# Mutating a nanobody against a Clostridium baratii FeoA domain protein

The target, a FeoA domain protein from Clostridium baratii: MELINLKPGEHGIIDSIKGDSKLTKRLLALGCIEGTEIIMKMAAPLGDPLIINFRGFDLAIRKKDAKNIILLA

The starting nanobody, numbered sequentially along the chain: EVQLQESGGGLVQAGGSLRLSCAASGSISSIIIYGWYRQAPGKQREVVAVIDSDGGADYVDSVKGRFTISRDNAKNTVYLQMNSLKPEDTAVYYCNVYKISPSSNEEWGKGTLVTVSS

Co-folded model of the target and the binder:
């Protein structure tokens, strides 16, 4: 299940993060790894970026990058 | 708390240009996304453009290629450069932010009127 499929207020547990992007490295540095709980808070009015929360941090993430975040079922 | 002040609105002929500014003050380090919205007389407020902290910008289709959103981090100001203006762009333009806050995640400016005459 991809992160982009969460509706506002829903949460998931990270199964894997694909790729080796600038975002991937930033998430790792903030402790966002496999097993981390992530909450979808809202989408910006044009549908992108998404605002997510993990470990108390709010972060904007683009849908193109969010496709690389896979959640447990 | 974040305060937003828009400026740069006015009357312009069709085909003309205007640059709107939105100066942010207060707890500005909490801002994640800036946006410009507009509300034409008798219509619902609509998003025009958004810009994230990395400079990534998105636009509604009706303004793509004509409007540009940008940031000046040194001045804590976001701009909307509006080119090739049309009478249908006439509206009150509002600045908006999404921010990290326990009480409210959005703040709105008071708006600045743009009138495009034919």
């Amino acid at each position: 299940m991809e992160l982009i499929n969460l509706k506002p207020g829903e949460h998931g547990i990270i199964d894997s993060i694909k790729g080796d992007s600038k975002l991937t490295k930033r998430l790792l540095a903030l402790g966002c790894i496999e097993g981390t709980e992530i909450i979808m808070k809202m989408a910006a009015p044009l549908g992108d970026p998404l605002i997510i929360n993990f470990r108390g941090f709010d972060l904007a993430i683009r849908k193109k990058d969010a496709k690389n975040i896979i959640l447990l079922a | 708390e974040v305060q937003l002040q828009e400026s740069g609105g006015g009357l312009v002929q069709a085909g003309g240009s205007l640059r709107l500014s939105c100066a942010a003050s207060g707890s500005i380090s909490s801002i994640i996304i800036y946006g410009w919205y507009r509300q034409a007389p008798g219509k619902q407020r609509e998003v025009v453009a958004v810009i994230d902290s990395d400079g990534g910008a998105d636009y509604v289709d009706s303004v793509k290629g004509r409007f540009t959103i940008s940031r000046d981090n040194a001045k804590n100001t976001v701009y909307l450069q509006m080119n090739s203006l049309k009478p249908e762009d006439t509206a009150v333009y509002y600045c908006n932010v999404y921010k990290i806050s326990p009480s409210s995640n959005e703040e709105w400016g008071k708006g600045t009127l743009v009138t495009v005459s034919s």

Every structure and outcome here is a computed prediction, and none has been tested experimentally.

## Trial 1: A57T/Y98L

A57T/Y98L was predicted to produce binding equivalent to that of the parent, the best design so far, which here was the starting nanobody. Neither had a reliable docked position, so the changes in CDR2 and CDR3 could not be read in terms of contacts. Both mutations were dropped.

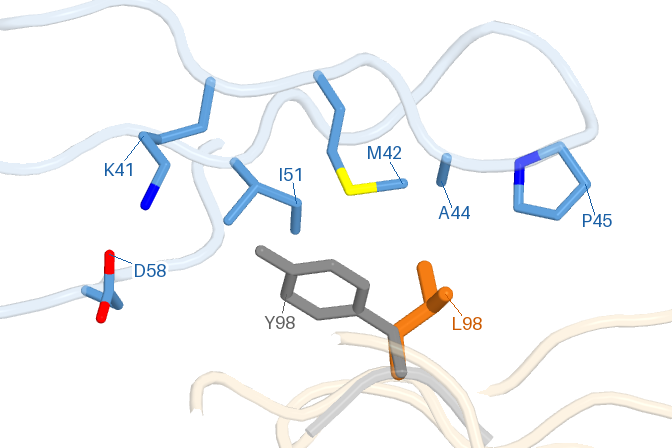
Y98L near target M42 and I51, with the old side chain gray, the new one orange and target residues blue. The close-ups each come from a single predicted structure, whose polar contacts are dashed; a bond that most other predictions lack is treated as absent in the text.

## Trial 2: S104F

With S104F, binding was expected to stay level with the parent. An aromatic ring in CDR3 offered more nonpolar surface than serine, but the binder still found no convincing placement, and the mutation was not kept.

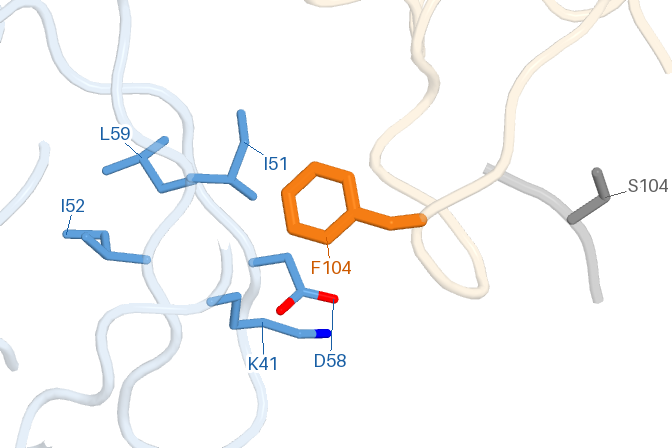
S104F near target K41, I51 and D58, with the old binder laid onto the new pose.

## Trial 3: V50H

V50H, in CDR2, was predicted to favor binding. The binder now docked in a defined way, with H50 lying against the target loop at A44, P45 and L46 and hydrogen bonding to the backbone of L46. Histidine combines a flat ring with polar nitrogens, so it probably anchored this loop in a way valine could not. This variant became the parent.

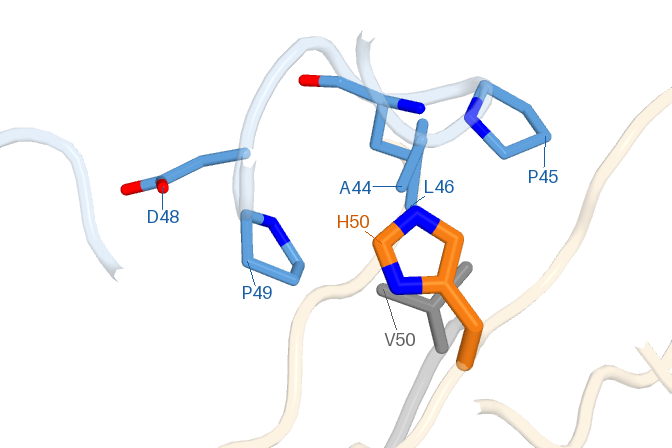
V50H beside target A44, P45 and L46.

## Trial 4: H50K/D54E/A57Y/D58A

Adopting H50K/D54E/A57Y/D58A was predicted to leave the target held far more weakly. The defined pose disappeared. Lysine lacked the ring of H50, and alanine removed the binder's D58, which had rested on target L46 and formed a salt bridge with target R62. These losses seemed likelier causes than the changes at binder D54 and A57, which had only grazed the target. The parent stayed.

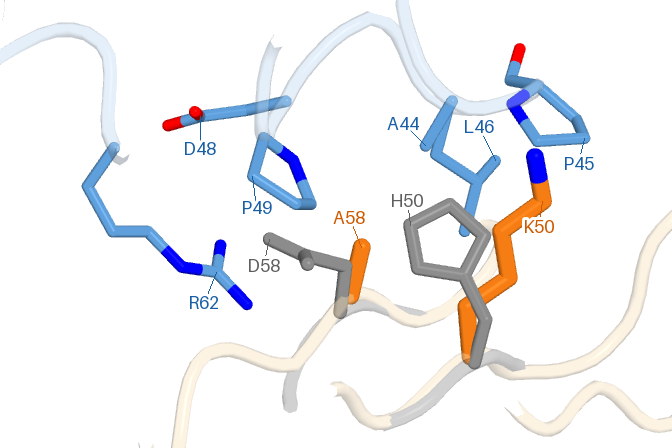
H50K and D58A near target L46 and R62, with the variant laid onto the earlier design's pose.

## Trial 5: I32L/H50V/G56S/E106Q

In the computational screen, I32L/H50V/G56S/E106Q greatly weakened predicted binding and was discarded. No reliable pose remained. Restoring valine undid the gain of trial 3, which may have been cause enough. The others could not be cleared, since binder I32 had touched target I51 and the backbone of binder G56 had hydrogen bonded to target R62.

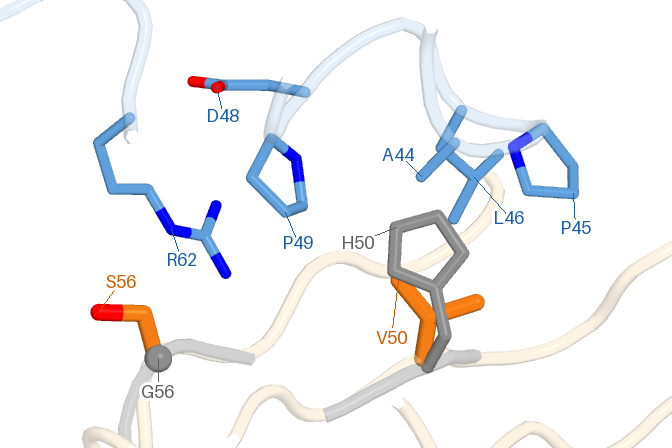
H50V and G56S near target P45, L46 and R62, with the variant laid onto the earlier design's pose.

## Trial 6: I100A/S101G

The I100A/S101G variant was modelled as a stronger binder than the parent. In CDR3, A100 kept the isoleucine's contact with target D58. Where S101 had made no lasting contact, G101 formed backbone hydrogen bonds to target K41 and D58. In CDR1, I32 also reached target A60, and I33 reached target P49. Smaller residues may have let CDR3 settle closer to the target's strands, though neither mutation was tested alone. Both were carried forward.

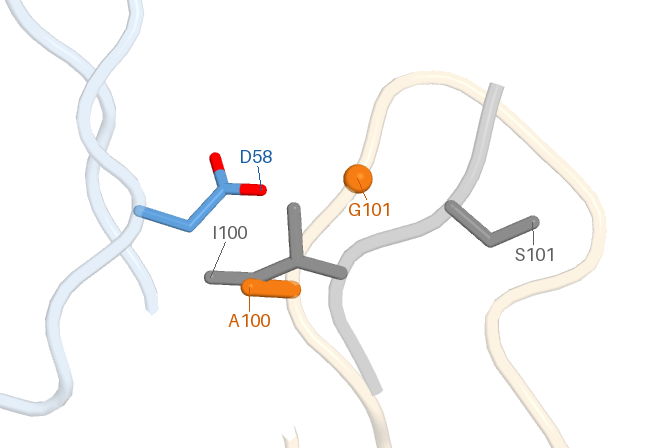
I100A and S101G beside target D58.

## Trial 7: Y59E/Y98D

Y59E/Y98D produced much looser predicted binding than the parent, with no dependable pose. Binder Y98 had covered target M42 and I51, and a short, charged aspartate was probably a poor partner for that nonpolar patch. Binder Y59 had only brushed target L46, although its new charge could also have contributed. Neither mutation was kept.

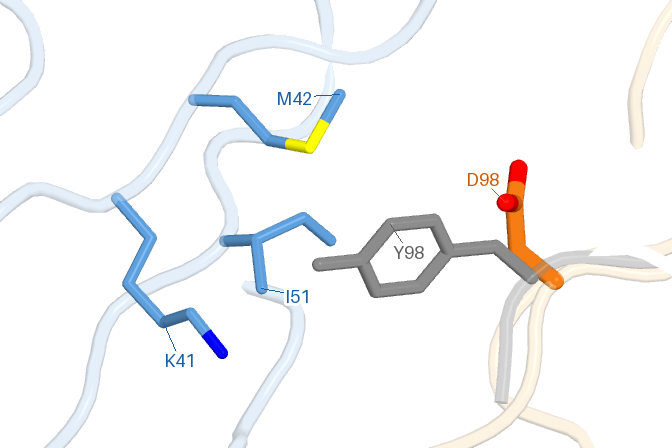
Y98D near target K41, M42 and I51.

## Trial 8: I33L/S104F

With I33L/S104F, binding was expected to remain about the same. Binder L33 kept the contact with target P49 but let go of I51, while its neighbor I32 shifted from target A60 to I51. That exchange may have balanced out. F104, like the serine before it, found no stable contact. The parent was unchanged.

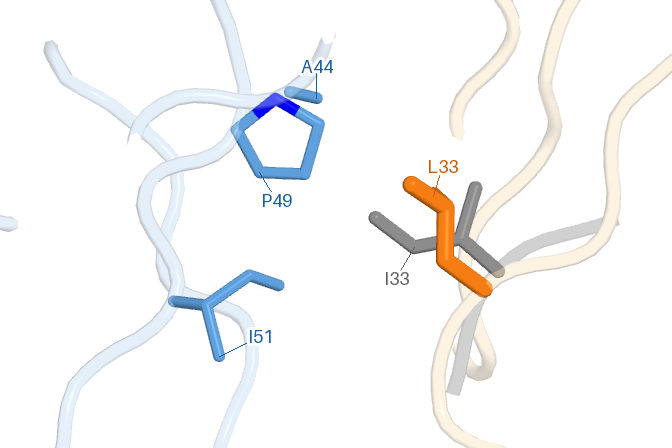
I33L beside target P49 and I51.

## Trial 9: D52E/D58N/Y59A/Y98L

D52E/D58N/Y59A/Y98L strongly disfavored binding in the prediction and was set aside. The binder's D52 and D58 had both formed salt bridges with target R62. Lengthening one and neutralizing the other plausibly disrupted that arrangement, and the pose was lost. Any relief of repulsion between binder D58 and target D48 did not rescue it. The effects of the two tyrosine replacements could not be separated out.

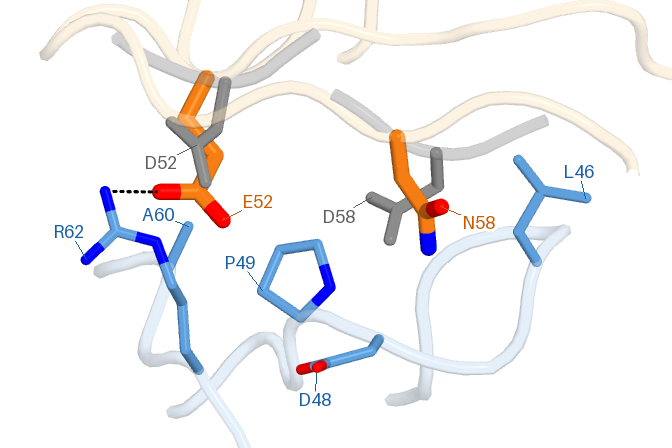
D58N and D52E near target L46, D48 and R62.

## Trial 10: I33V/D58T/Y98L

Had I33V/D58T/Y98L been adopted, the target would have been held far more weakly, according to the prediction. Again no clear pose survived. Threonine could not replace the binder's D58 in a salt bridge to target R62, while the smaller residues at 33 and 98 may have thinned the packing around target I51. Every replacement of binder D58 so far had accompanied a large loss, though always alongside other mutations.

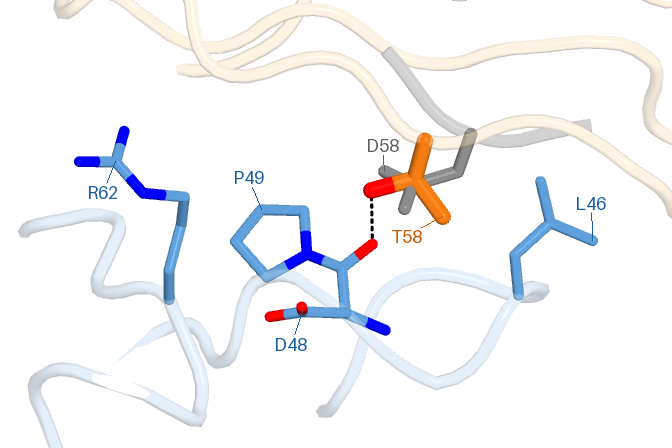
D58T near target L46, D48 and R62.

## Trial 11: I33L

I33L alone was predicted to leave binding essentially unchanged and was not retained. As in trial 8, L33 stayed on target P49, and binder I32 left target A60 to take over the contact with I51. CDR1 apparently could cover this strand residue from either position. The matching outcomes also suggested that S104F had added little in this parent.

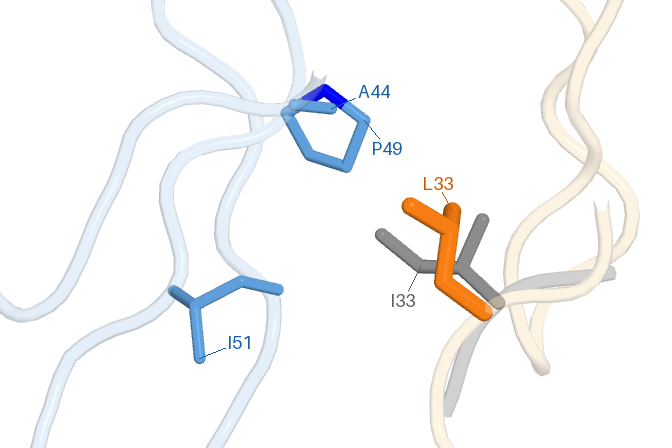
I33L beside target A44, P49 and I51.

## Trial 12: I33L/H50V/D52T/A100L

The I33L/H50V/D52T/A100L variant was modelled as a much weaker binder and was dropped. It had no trustworthy pose. Since I33L alone had been tolerated, suspicion fell on the rest: H50V removed the anchor on the target loop, D52T removed a charge paired with target R62, and A100L restored bulk beside target D58.

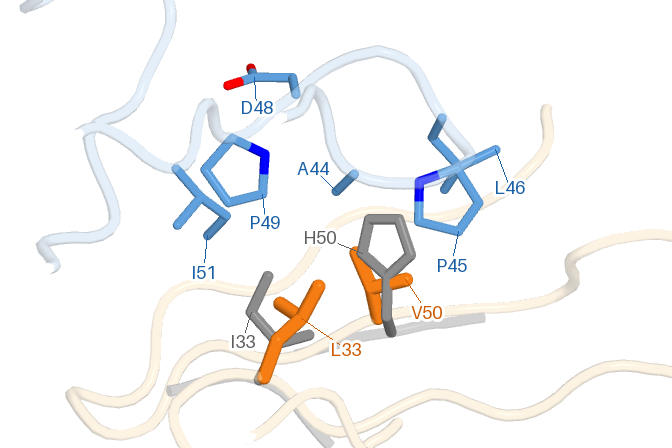
H50V and I33L near target P45, L46, P49 and I51.

## Trial 13: I32L/G56K/S104F/N105G

I32L/G56K/S104F/N105G produced tighter predicted binding and became the parent. This time F104 settled against target K41, M42 and I51. Binder L32 touched target I51 and D58, where isoleucine had touched D58 and A60. K56 preserved the backbone hydrogen bond to target R62, although it brought a positive charge near target K64. Binder Y98 gained target P45, while G101 lost its bond to target K41.

G105 gave up the asparagine's faint contact with target K41, but its flexibility may have helped the phenylalanine reach the surface. This trial alone could not assign the credit.

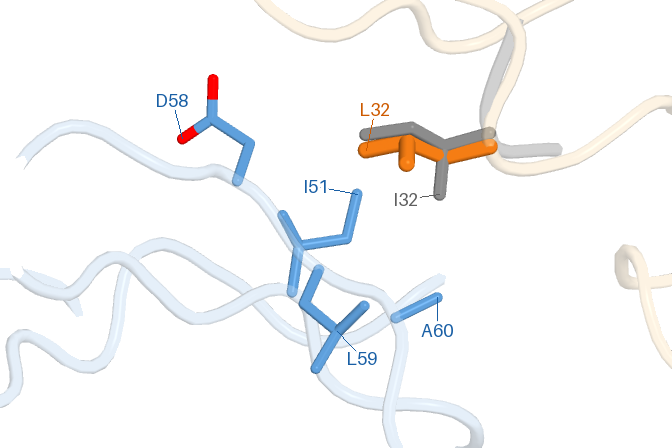
I32L beside target I51, D58 and A60.

## Trial 14: F104T

With F104T, binding was expected to decrease relative to the parent. Threonine hydrogen bonded to target K41 but gave up the ring's packing against K41, M42 and I51. This single change showed that F104 now mattered, probably because burying nonpolar surface was worth more than the polar bond. Phenylalanine stayed.

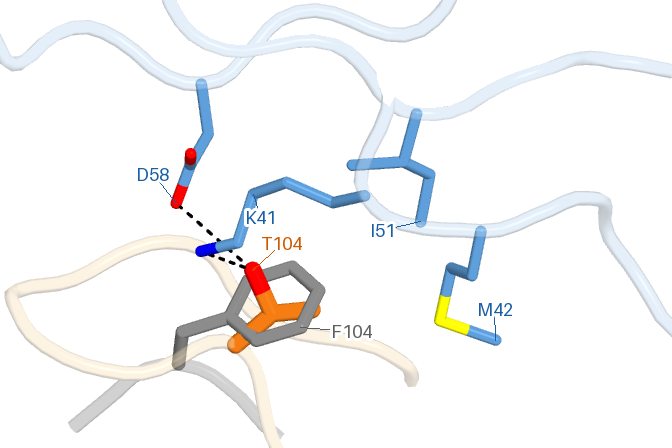
F104T beside target K41, M42 and I51.

## Trial 15: Y59L/F104S

Y59L/F104S was predicted to disfavor binding and was not kept. Serine, like threonine, traded the ring's packing for a hydrogen bond to target K41, and binder Y98 slipped off target P45. L59 skimmed target L46 just as tyrosine had, making position 104 the likelier cause.

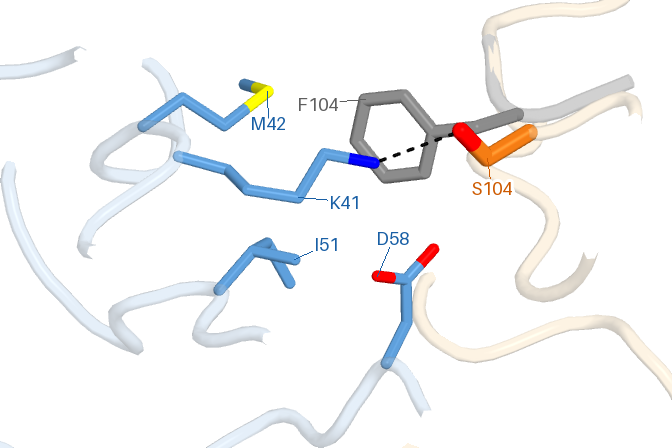
F104S beside target K41, M42 and I51.

## Trial 16: I33L/Y98L/E106D

Adopting I33L/Y98L/E106D was predicted to leave the target held more tightly, and this variant became the parent. Binder L33 kept target P49 but lost I51, and L98 kept target M42 and I51 but lost P45. Position 106 had no lasting contact before or after. These contacts did not explain the gain. They did show that leucine could cover the patch at 98, so its presence in trials 9 and 10 need not have caused those losses.

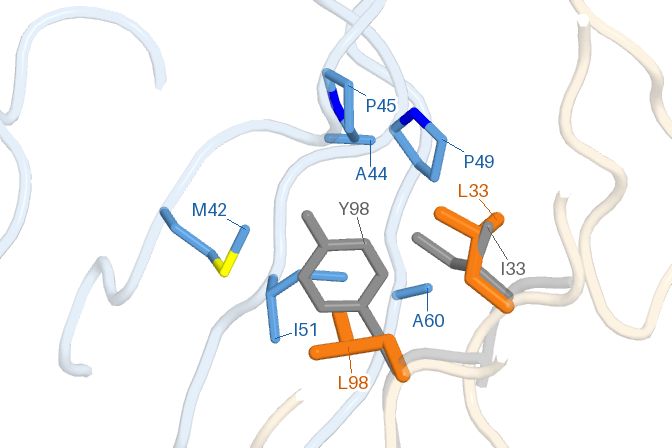
Y98L and I33L near target M42, P49 and I51.

## Trial 17: L32I/F104G

In the screen, L32I/F104G was predicted to weaken binding sharply. The parent's F104 had spanned target K41, M42, I51 and D58, and glycine held none of them. Binder I32 kept target I51 but lost D58. The drop exceeded those with threonine or serine at 104, perhaps because glycine offered no compensating bond or because L32I added its own cost. Both mutations were discarded.

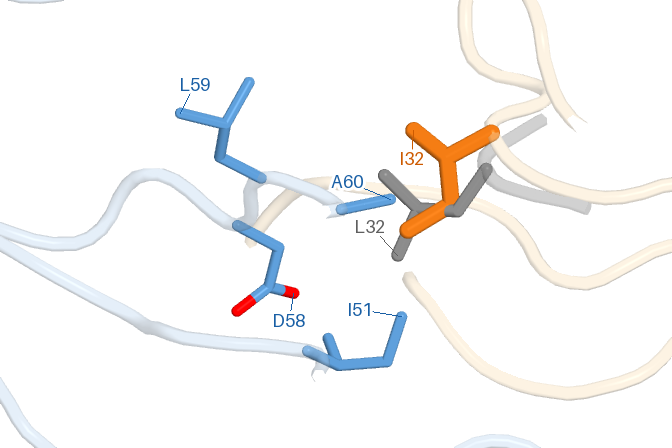
L32I beside target I51 and D58.

## Trial 18: L32N/L33I/Y59M

The L32N/L33I/Y59M variant was modelled as a far weaker binder, so the parent stayed. Leucine at 32 had sat against target I51 and D58, whereas the polar asparagine only skirted R26, D58, L59 and A60. Binder F104 also came away from target K41, I51 and D58, suggesting that L32 had helped organize the surrounding packing.

New contacts did not compensate: binder I33 reached target I51 and A60, L98 reached A44, and A100 reached K41. Binder M59 remained marginal.

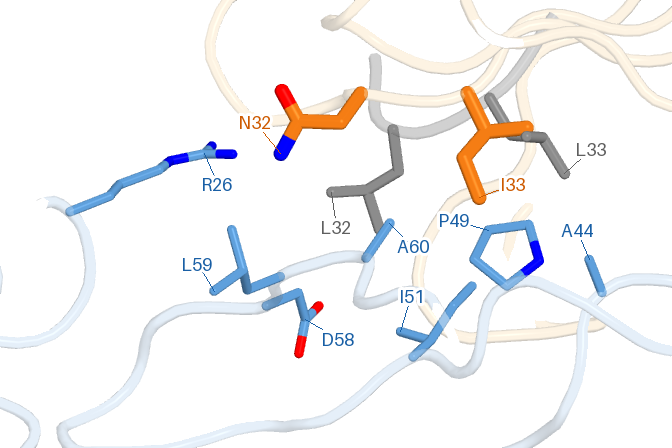
L32N and L33I near target P49, I51, D58 and A60.

## Trial 19: I28T

I28T produced predicted binding equivalent to the parent's and was not kept. Neither side chain at this CDR1 position engaged the target steadily, which probably explained the tolerance.

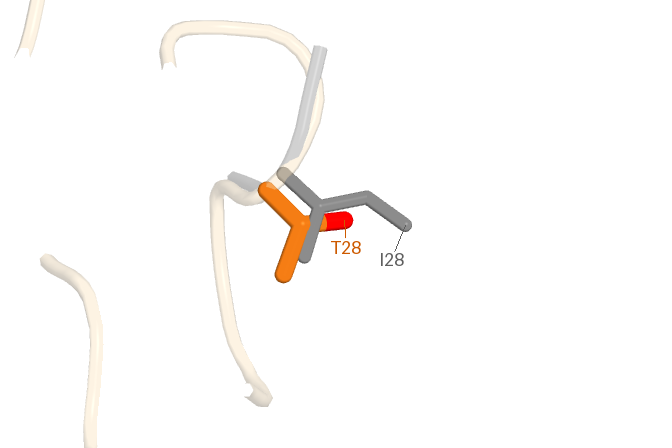
I28T, with no target residue close enough to be drawn.

## The final design

The best design came from trial 16 and carried I32L/I33L/V50H/G56K/Y98L/I100A/S101G/S104F/N105G/E106D. It was predicted to bind far better than the start, with moderate confidence in the modelled interface.

Its sequence: EVQLQESGGGLVQAGGSLRLSCAASGSISSILLYGWYRQAPGKQREVVAHIDSDGKADYVDSVKGRFTISRDNAKNTVYLQMNSLKPEDTAVYYCNVLKAGPSFGDEWGKGTLVTVSS

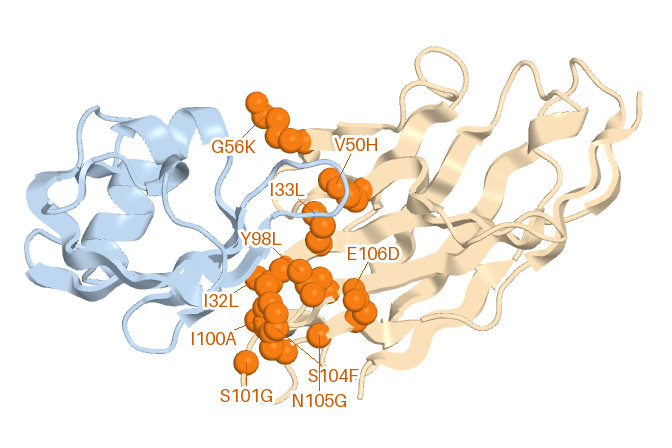
The whole final complex, with the target pale blue, the binder pale orange and side chains that differ from the start as orange spheres.

## What this target wants from a binder

The predictions favored histidine at binder position 50, packing on the target's A44 to L46 loop and hydrogen bonding to its backbone, with framework V47 alongside. At target R62, they favored aspartates at binder 52 and 58, joined by a backbone hydrogen bond from 56. The evidence for those aspartates came only from combined mutations.

Around target M42, P49 and I51, the predictions favored nonpolar side chains: leucines at binder 32, 33 and 98, and phenylalanine at 104, which helped only once its surroundings had changed. Small residues at binder 100 and 101 suited the approach to target D58.

The changes to avoid, on these predictions, were replacing H50, disturbing the aspartates at target R62, shrinking F104, and putting polar or charged residues such as N32 or D98 against the nonpolar patch.